Point mutations in a minibinder against a Micromonospora BON domain protein

Target, a BON domain-containing protein from Micromonospora (possibly one domain of it): MTYPWFFPHEFPSLFETRPTSEDARLACRLLDRMQRDPLLRHERICIEVQNRVVILDGVVSSAEVSAAAHDRAWSTPGVHDVNNRLRASAD

Starting 75-residue binder: SKGPWKFRVPDIPLEVEVERREEFTNLKVRIELDDGEVVELFYELPPDVTADELYDIILEGVEEQTRLWRRRKAQ

The two are predicted to dock like this:
Amino acid sequence: MTYPWFFPHEFPSLFETRPTSEDARLACRLLDRMQRDPLLRHERICIEVQNRVVILDGVVSSAEVSAAAHDRAWSTPGVHDVNNRLRASAD
Amino acid sequence: SKGPWKFRVPDIPLEVEVERREEFTNLKVRIELDDGEVVELFYELPPDVTADELYDIILEGVEEQTRLWRRRKAQ
Repeated sequence: MTYPWFFPHEFPSLFETRPTSEDARLACRLLDRMQRDPLLRHERICIEVQNRVVILDGVVSSAEVSAAAHDRAWSTPGVHDVNNRLRASAD
Repeated sequence: SKGPWKFRVPDIPLEVEVERREEFTNLKVRIELDDGEVVELFYELPPDVTADELYDIILEGVEEQTRLWRRRKAQ
């Protein structure tokens, strides 16, 4: 048998039926939105998503950038909370 | 141009890096399986790959590696 995964019965997608798959979808959408935002696209922001809580971490160029990232995260559908841990290197 | 964008989904666990360049997008997916085995997947994608496309690619990769891992353990 060249395709051992060809079973006669269907298995539901584990990824799509778990609450964590919605977190991954949210993370993909938020990342894309930030990469497309001219204010944010050149920053180095780490995104973590758990139970629809977004954690933003990293060092950004200004307080304005930090606020913009925060607003972008909250405006993303499905977000329940945003924990903004970004630090501005503004000097 | 800048370093890769990164996200984590700890409950899977999943770590993803996305680097958009002029000619292509690099996608790295790091998956930790149930026995602690780590699998890293690498994709070179079109430069304008969308968020929904990224999600679909990641979903397929995680599901495939999980199925392959389960088959290995069942043997």

The site comprised a target helix (Thr20 to Gln35), the loop after it and a strand (Ile45 to Gln50). The binder's first strand paired with that strand, while its second strand and a helix met the target helix. All structures and outcomes here were computed by structure prediction, not measured, and real binding may differ. Each variant was compared with the baseline, the best design up to that point.

R8Q changed binder Arg8, which lay against target Glu48 and made backbone hydrogen bonds to Ile47 and Val49. The variant was a far poorer predicted binder, with no reliable placement on the target. Glutamine can make the same backbone bonds, so the likely loss was the positive charge beside Glu48.

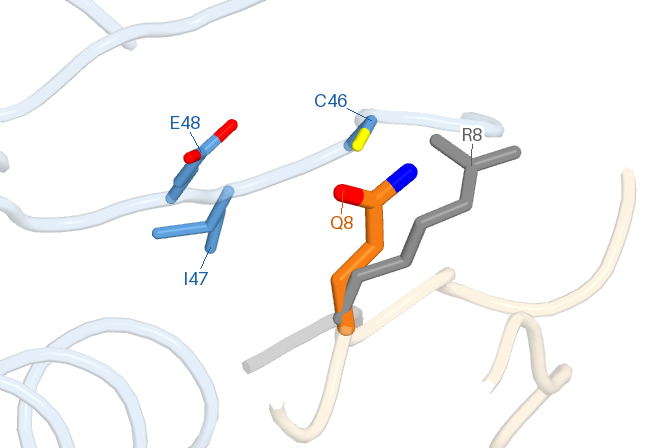
R8Q near target Cys46, Ile47 and Glu48, with the old side chain gray, the new one orange and target residues blue. Throughout, dashed lines are the polar contacts of just the one model drawn; only those that persist from model to model count as bonds in the text.

V9F enlarged binder Val9, a strand residue resting on target Asp23 and Ala24. This gave a much poorer predicted binder whose position was uncertain. A phenyl ring probably needed more room than the target helix left.

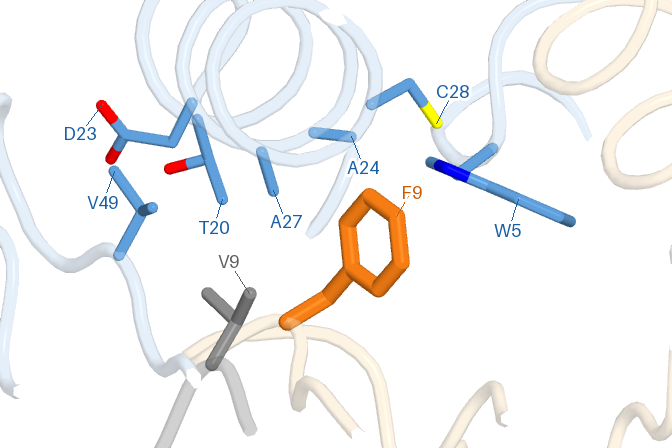
V9F with target Asp23, Ala24, Ala27 and Val49.

D11N neutralized binder Asp11, a loop residue that touched target Thr20, hydrogen-bonded to Gln50 and sat near the like-charged Asp23. The result was a poorer predicted binder. Asn11 kept the Gln50 bond and added one to Asn51 but left Thr20, and the binder helix gained target Ser21 while loosening from Phe15 and Ser13. Relieving a repulsion should have helped, and the contacts offered no clear explanation.

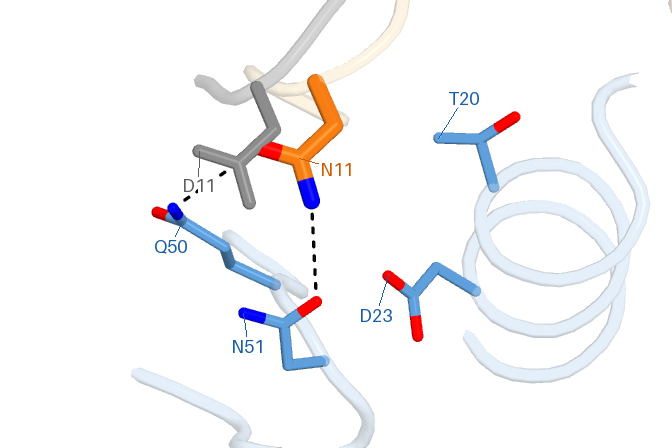
D11N with target Thr20, Asp23, Gln50 and Asn51.

W5Y replaced binder Trp5, in the first strand, which nestled among target Leu31, Met34, Gln35, Arg41, Ile45 and Ile47 and hydrogen-bonded to the Arg41 backbone. It made a far poorer predicted binder, and no dependable complex emerged. The tyrosine hydroxyl may have been unwelcome in this largely nonpolar patch.

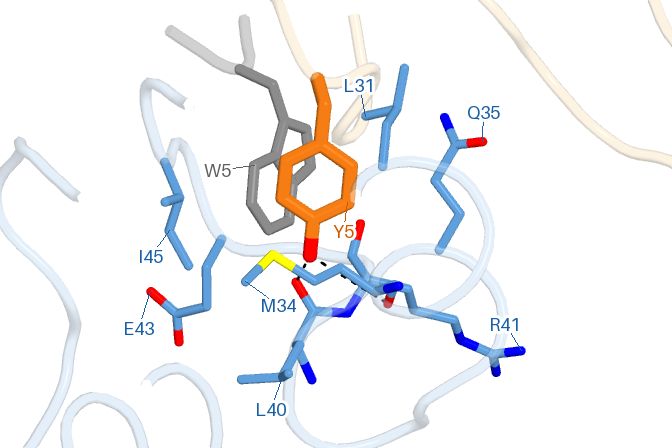
W5Y with target Leu31, Met34, Gln35 and Ile45.

F7Y added a hydroxyl to binder Phe7, whose ring reached from the first strand to target Ala27, Cys28, Leu31 and Ile47. This was a much poorer predicted binder, without a trustworthy pose. The hydroxyl would presumably have been buried with little space and no good partner.

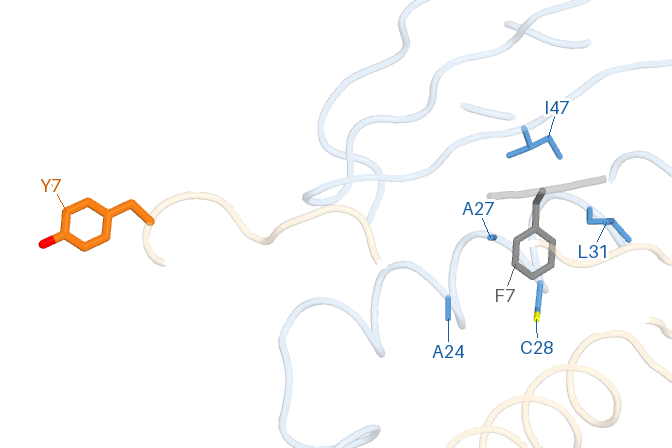
F7Y overlaid on the baseline pose, with target Ala27, Cys28, Leu31 and Ile47.

W5F put phenylalanine in place of binder Trp5, in the patch around target Leu31 and Met34. The variant was about as good a predicted binder as the baseline, so Trp5 stayed. Phe5 retained target Leu31, Met34, Gln35 and Arg41 and reached Glu43, but lost Ile45, Ile47 and the hydrogen bond. That bond seemed dispensable, and the contrast with tyrosine pointed to the hydroxyl as the problem.

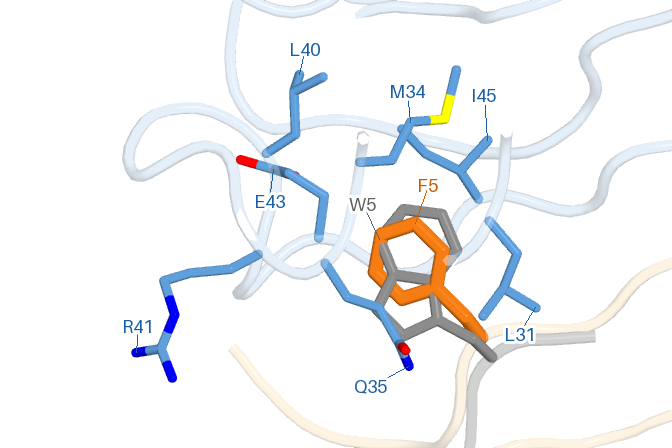
W5F with target Leu31, Met34, Gln35, Arg41 and Glu43.

Y55F removed the hydroxyl from Tyr55, on the binder helix, which contacted target Phe15, Ala24, Arg25 and Cys28. It was a comparable predicted binder and was not kept. Phe55 exchanged target Phe15 for Ser21 and held the rest, suggesting that the ring did the useful work.

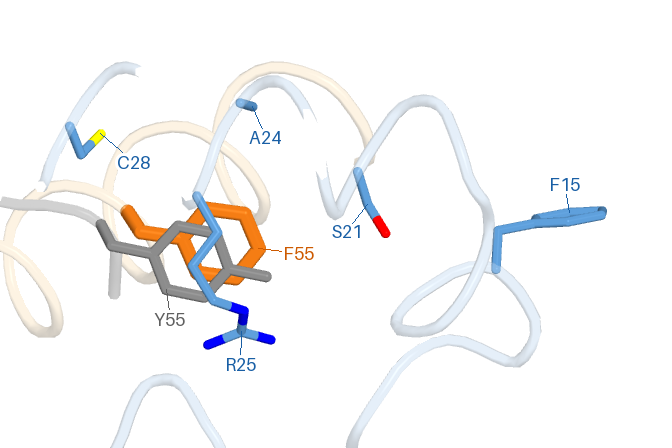
Y55F with target Phe15, Ser21, Ala24, Arg25 and Cys28.

F7D put an acid where binder Phe7 filled the space between target Ala27, Cys28, Leu31 and Ile47. A far poorer predicted binder resulted, one that could not be placed with confidence. Aspartate likely left a cavity and put a charge among nonpolar groups.

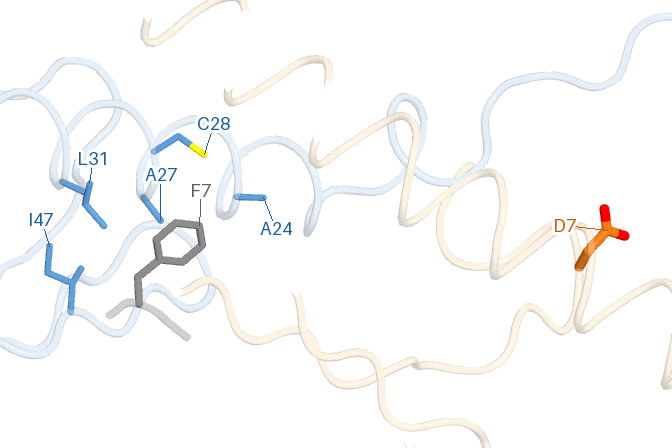
F7D overlaid on the baseline pose, with target Ala27, Cys28, Leu31 and Ile47.

V18A trimmed binder Val18, in the second strand, which leaned on target Leu31. The mutation yielded a poorer predicted binder. Ala18 only grazed target Leu31 and Gln35, and binder Arg20 lost its packing against Gln35, although Lys6 picked up target Cys46. Valine's branches probably helped cover Leu31.

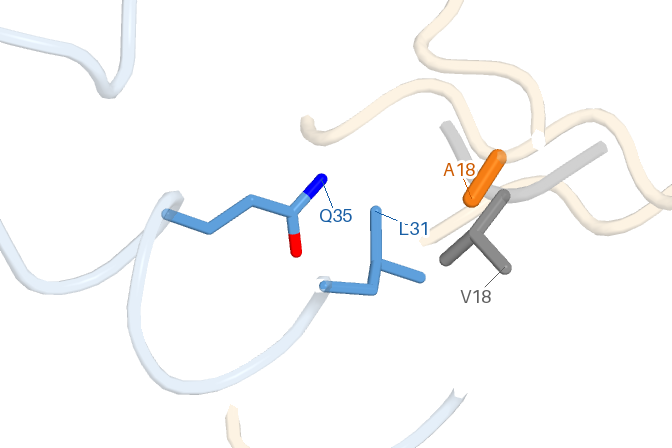
V18A with target Leu31 and Gln35.

L14H altered binder Leu14, a second-strand residue that just brushed target Ala24. The variant proved a much poorer predicted binder, with no credible docked arrangement. So light a contact did not explain this; perhaps the leucine supported the binder's own fold.

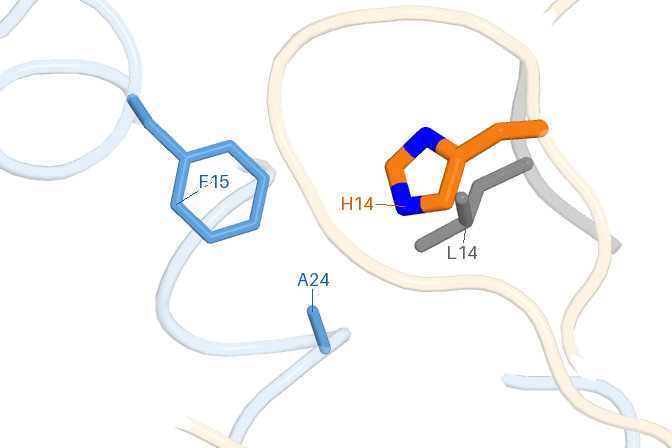
L14H overlaid on the baseline pose, with target Phe15 and Ala24.

L59Y swapped binder Leu59, on the helix and against target Phe15 and Glu16, for a larger aromatic residue. This was a far poorer predicted binder, and its pose was unreliable. The rigid ring may have crowded either the target or the binder's core.

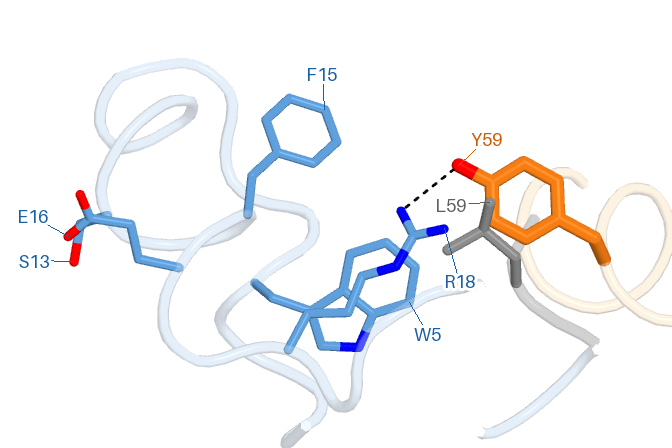
L59Y with target Ser13, Phe15, Glu16 and Arg18.

I12M exchanged binder Ile12, a loop residue touching target Phe15 and Thr20, for an unbranched side chain. The variant was a better predicted binder and became the baseline. Met12 kept target Thr20 but left Phe15, and binder Glu63 lost its hydrogen bond to target Ser13. These losses did not account for the gain, though a flexible nonpolar chain may have suited the loop.

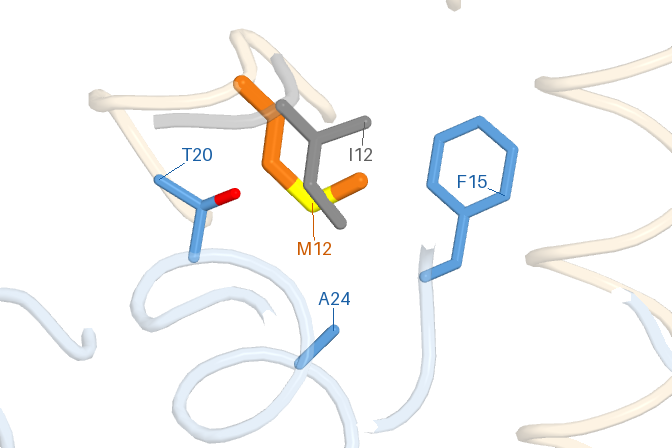
I12M with target Phe15, Thr20 and Ala24.

P10N replaced binder Pro10, which sat just past the first strand, against target Glu48. Next to the Met12 baseline it was a much poorer predicted binder, and its location on the target was unresolved. Proline's restricted backbone plausibly held the loop in shape.

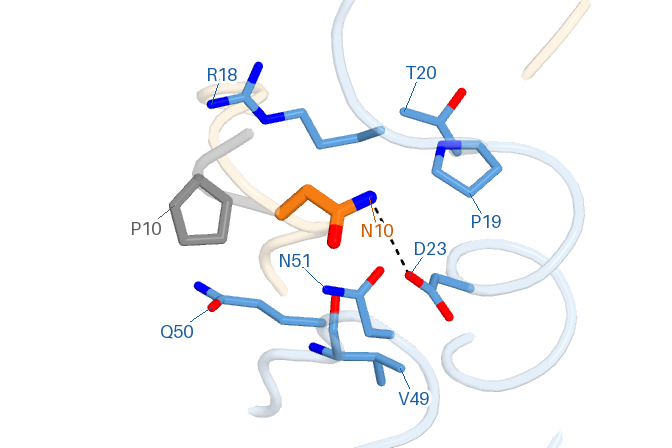
P10N with target Thr20, Asp23, Val49, Gln50 and Asn51.

Y55F was applied to the Met12 baseline, where binder Tyr55 contacted target Ser21, Ala24, Arg25 and Cys28 and hydrogen-bonded to the Ser21 backbone. It came out an equivalent predicted binder, and Tyr55 remained. Phe55 preserved the packing without the hydrogen bond, so the hydroxyl apparently added little.

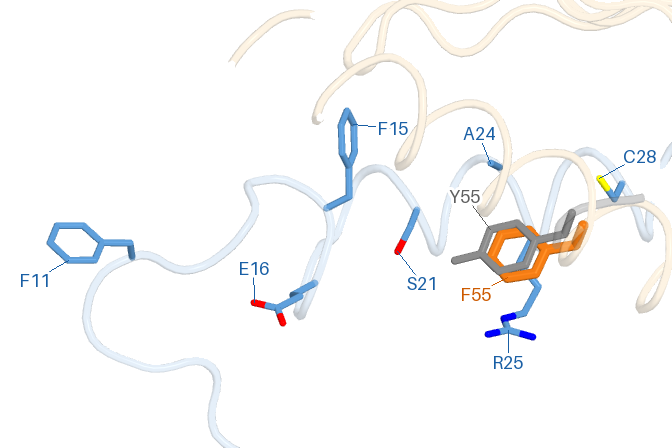
Y55F with target Ser21, Ala24, Arg25 and Cys28.

M12R placed a positive charge at binder Met12, the loop residue resting on target Thr20. The outcome was a far poorer predicted binder with no convincing binding mode. As isoleucine and methionine were both accommodated, the position probably required a nonpolar side chain.

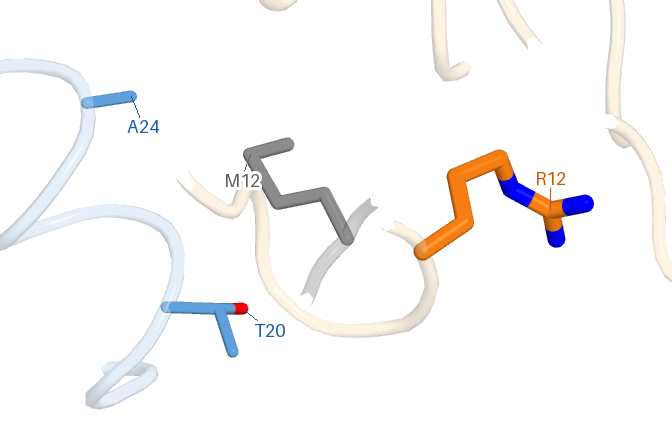
M12R overlaid on the baseline pose, with target Thr20 and Ala24.

F7Y was made on the Met12 baseline, in which binder Phe7 still met target Ala27, Cys28, Leu31 and Ile47. It was again a much poorer predicted binder that lacked a reliable pose. Together with F7D, this suggested a pocket intolerant of polar groups.

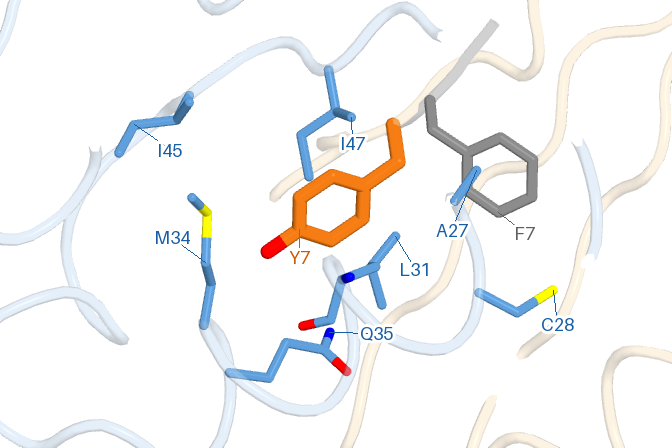
F7Y overlaid on the baseline pose, with target Ala27, Cys28, Leu31 and Ile47.

W5M substituted methionine for binder Trp5, which now touched target Leu40 as well as Leu31, Met34, Gln35, Arg41, Ile45 and Ile47, and still bonded to the Arg41 backbone. This produced a better predicted binder and was carried forward. The pose shifted, and Met5 contacted only target Leu31, Met34, Gln35 and Ile45. Binder Arg20 also moved away from the like-charged target Arg36, and Glu63 left target Phe15. A slimmer, flexible nonpolar chain may have let the binder settle more comfortably.

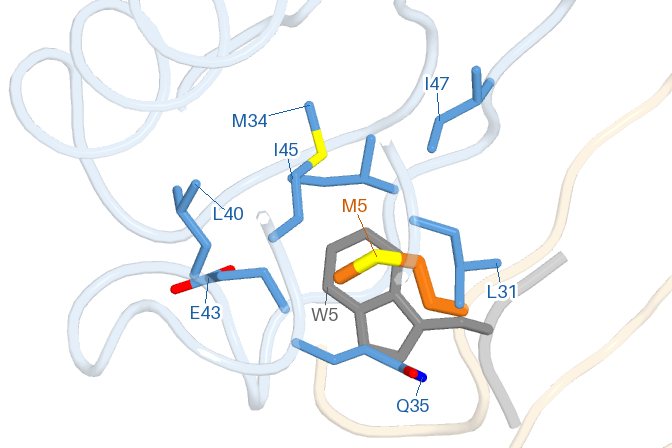
W5M with target Leu31, Met34, Gln35 and Ile45.

The best design overall was W5M/I12M, a better predicted binder than the start, with a confidently modelled interface: SKGPMKFRVPDMPLEVEVERREEFTNLKVRIELDDGEVVELFYELPPDVTADELYDIILEGVEEQTRLWRRRKAQ

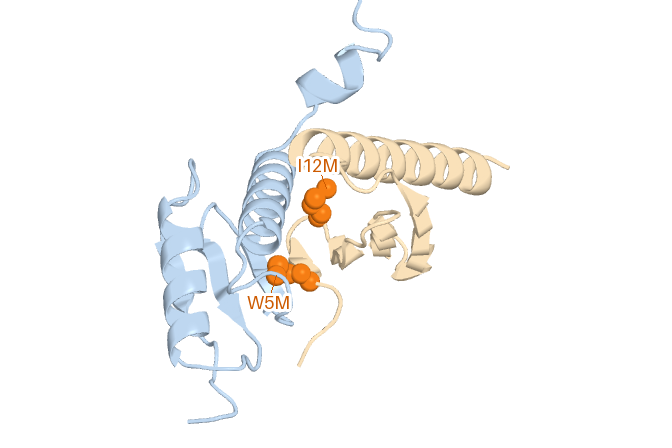
The final complex, with the target pale blue, the binder pale orange and the side chains that differ from the start as orange spheres.

For this target, the predictions favored a binder strand paired with target Ile45, Ile47 and Val49, presenting nonpolar side chains to the neighboring helix. Along that strand they preferred methionine at position 5 (over tryptophan or phenylalanine), phenylalanine at 7 and the compact valine at 9. Binder Arg8, salt-bridged to target Glu48 in the final model, was preferred to glutamine.

In the binder loop they favored Pro10, Asp11 and Met12, although Met12 made no clear target contact in the final model. Against the target helix, they favored Val18 over alanine and accepted either tyrosine or phenylalanine at 55. Salt bridges from binder Arg20 to target Asp32 and from binder Asp52 to target Arg29 were present at both start and end, but were never tested by mutation.

The predictions argued against hydroxyl-bearing rings at binder positions 5 and 7, an acid at 7, arginine at 12, bulky aromatics at 9 and 59, and histidine in place of Leu14. They tended to favor well-fitting nonpolar side chains over extra contacts or hydrogen bonds.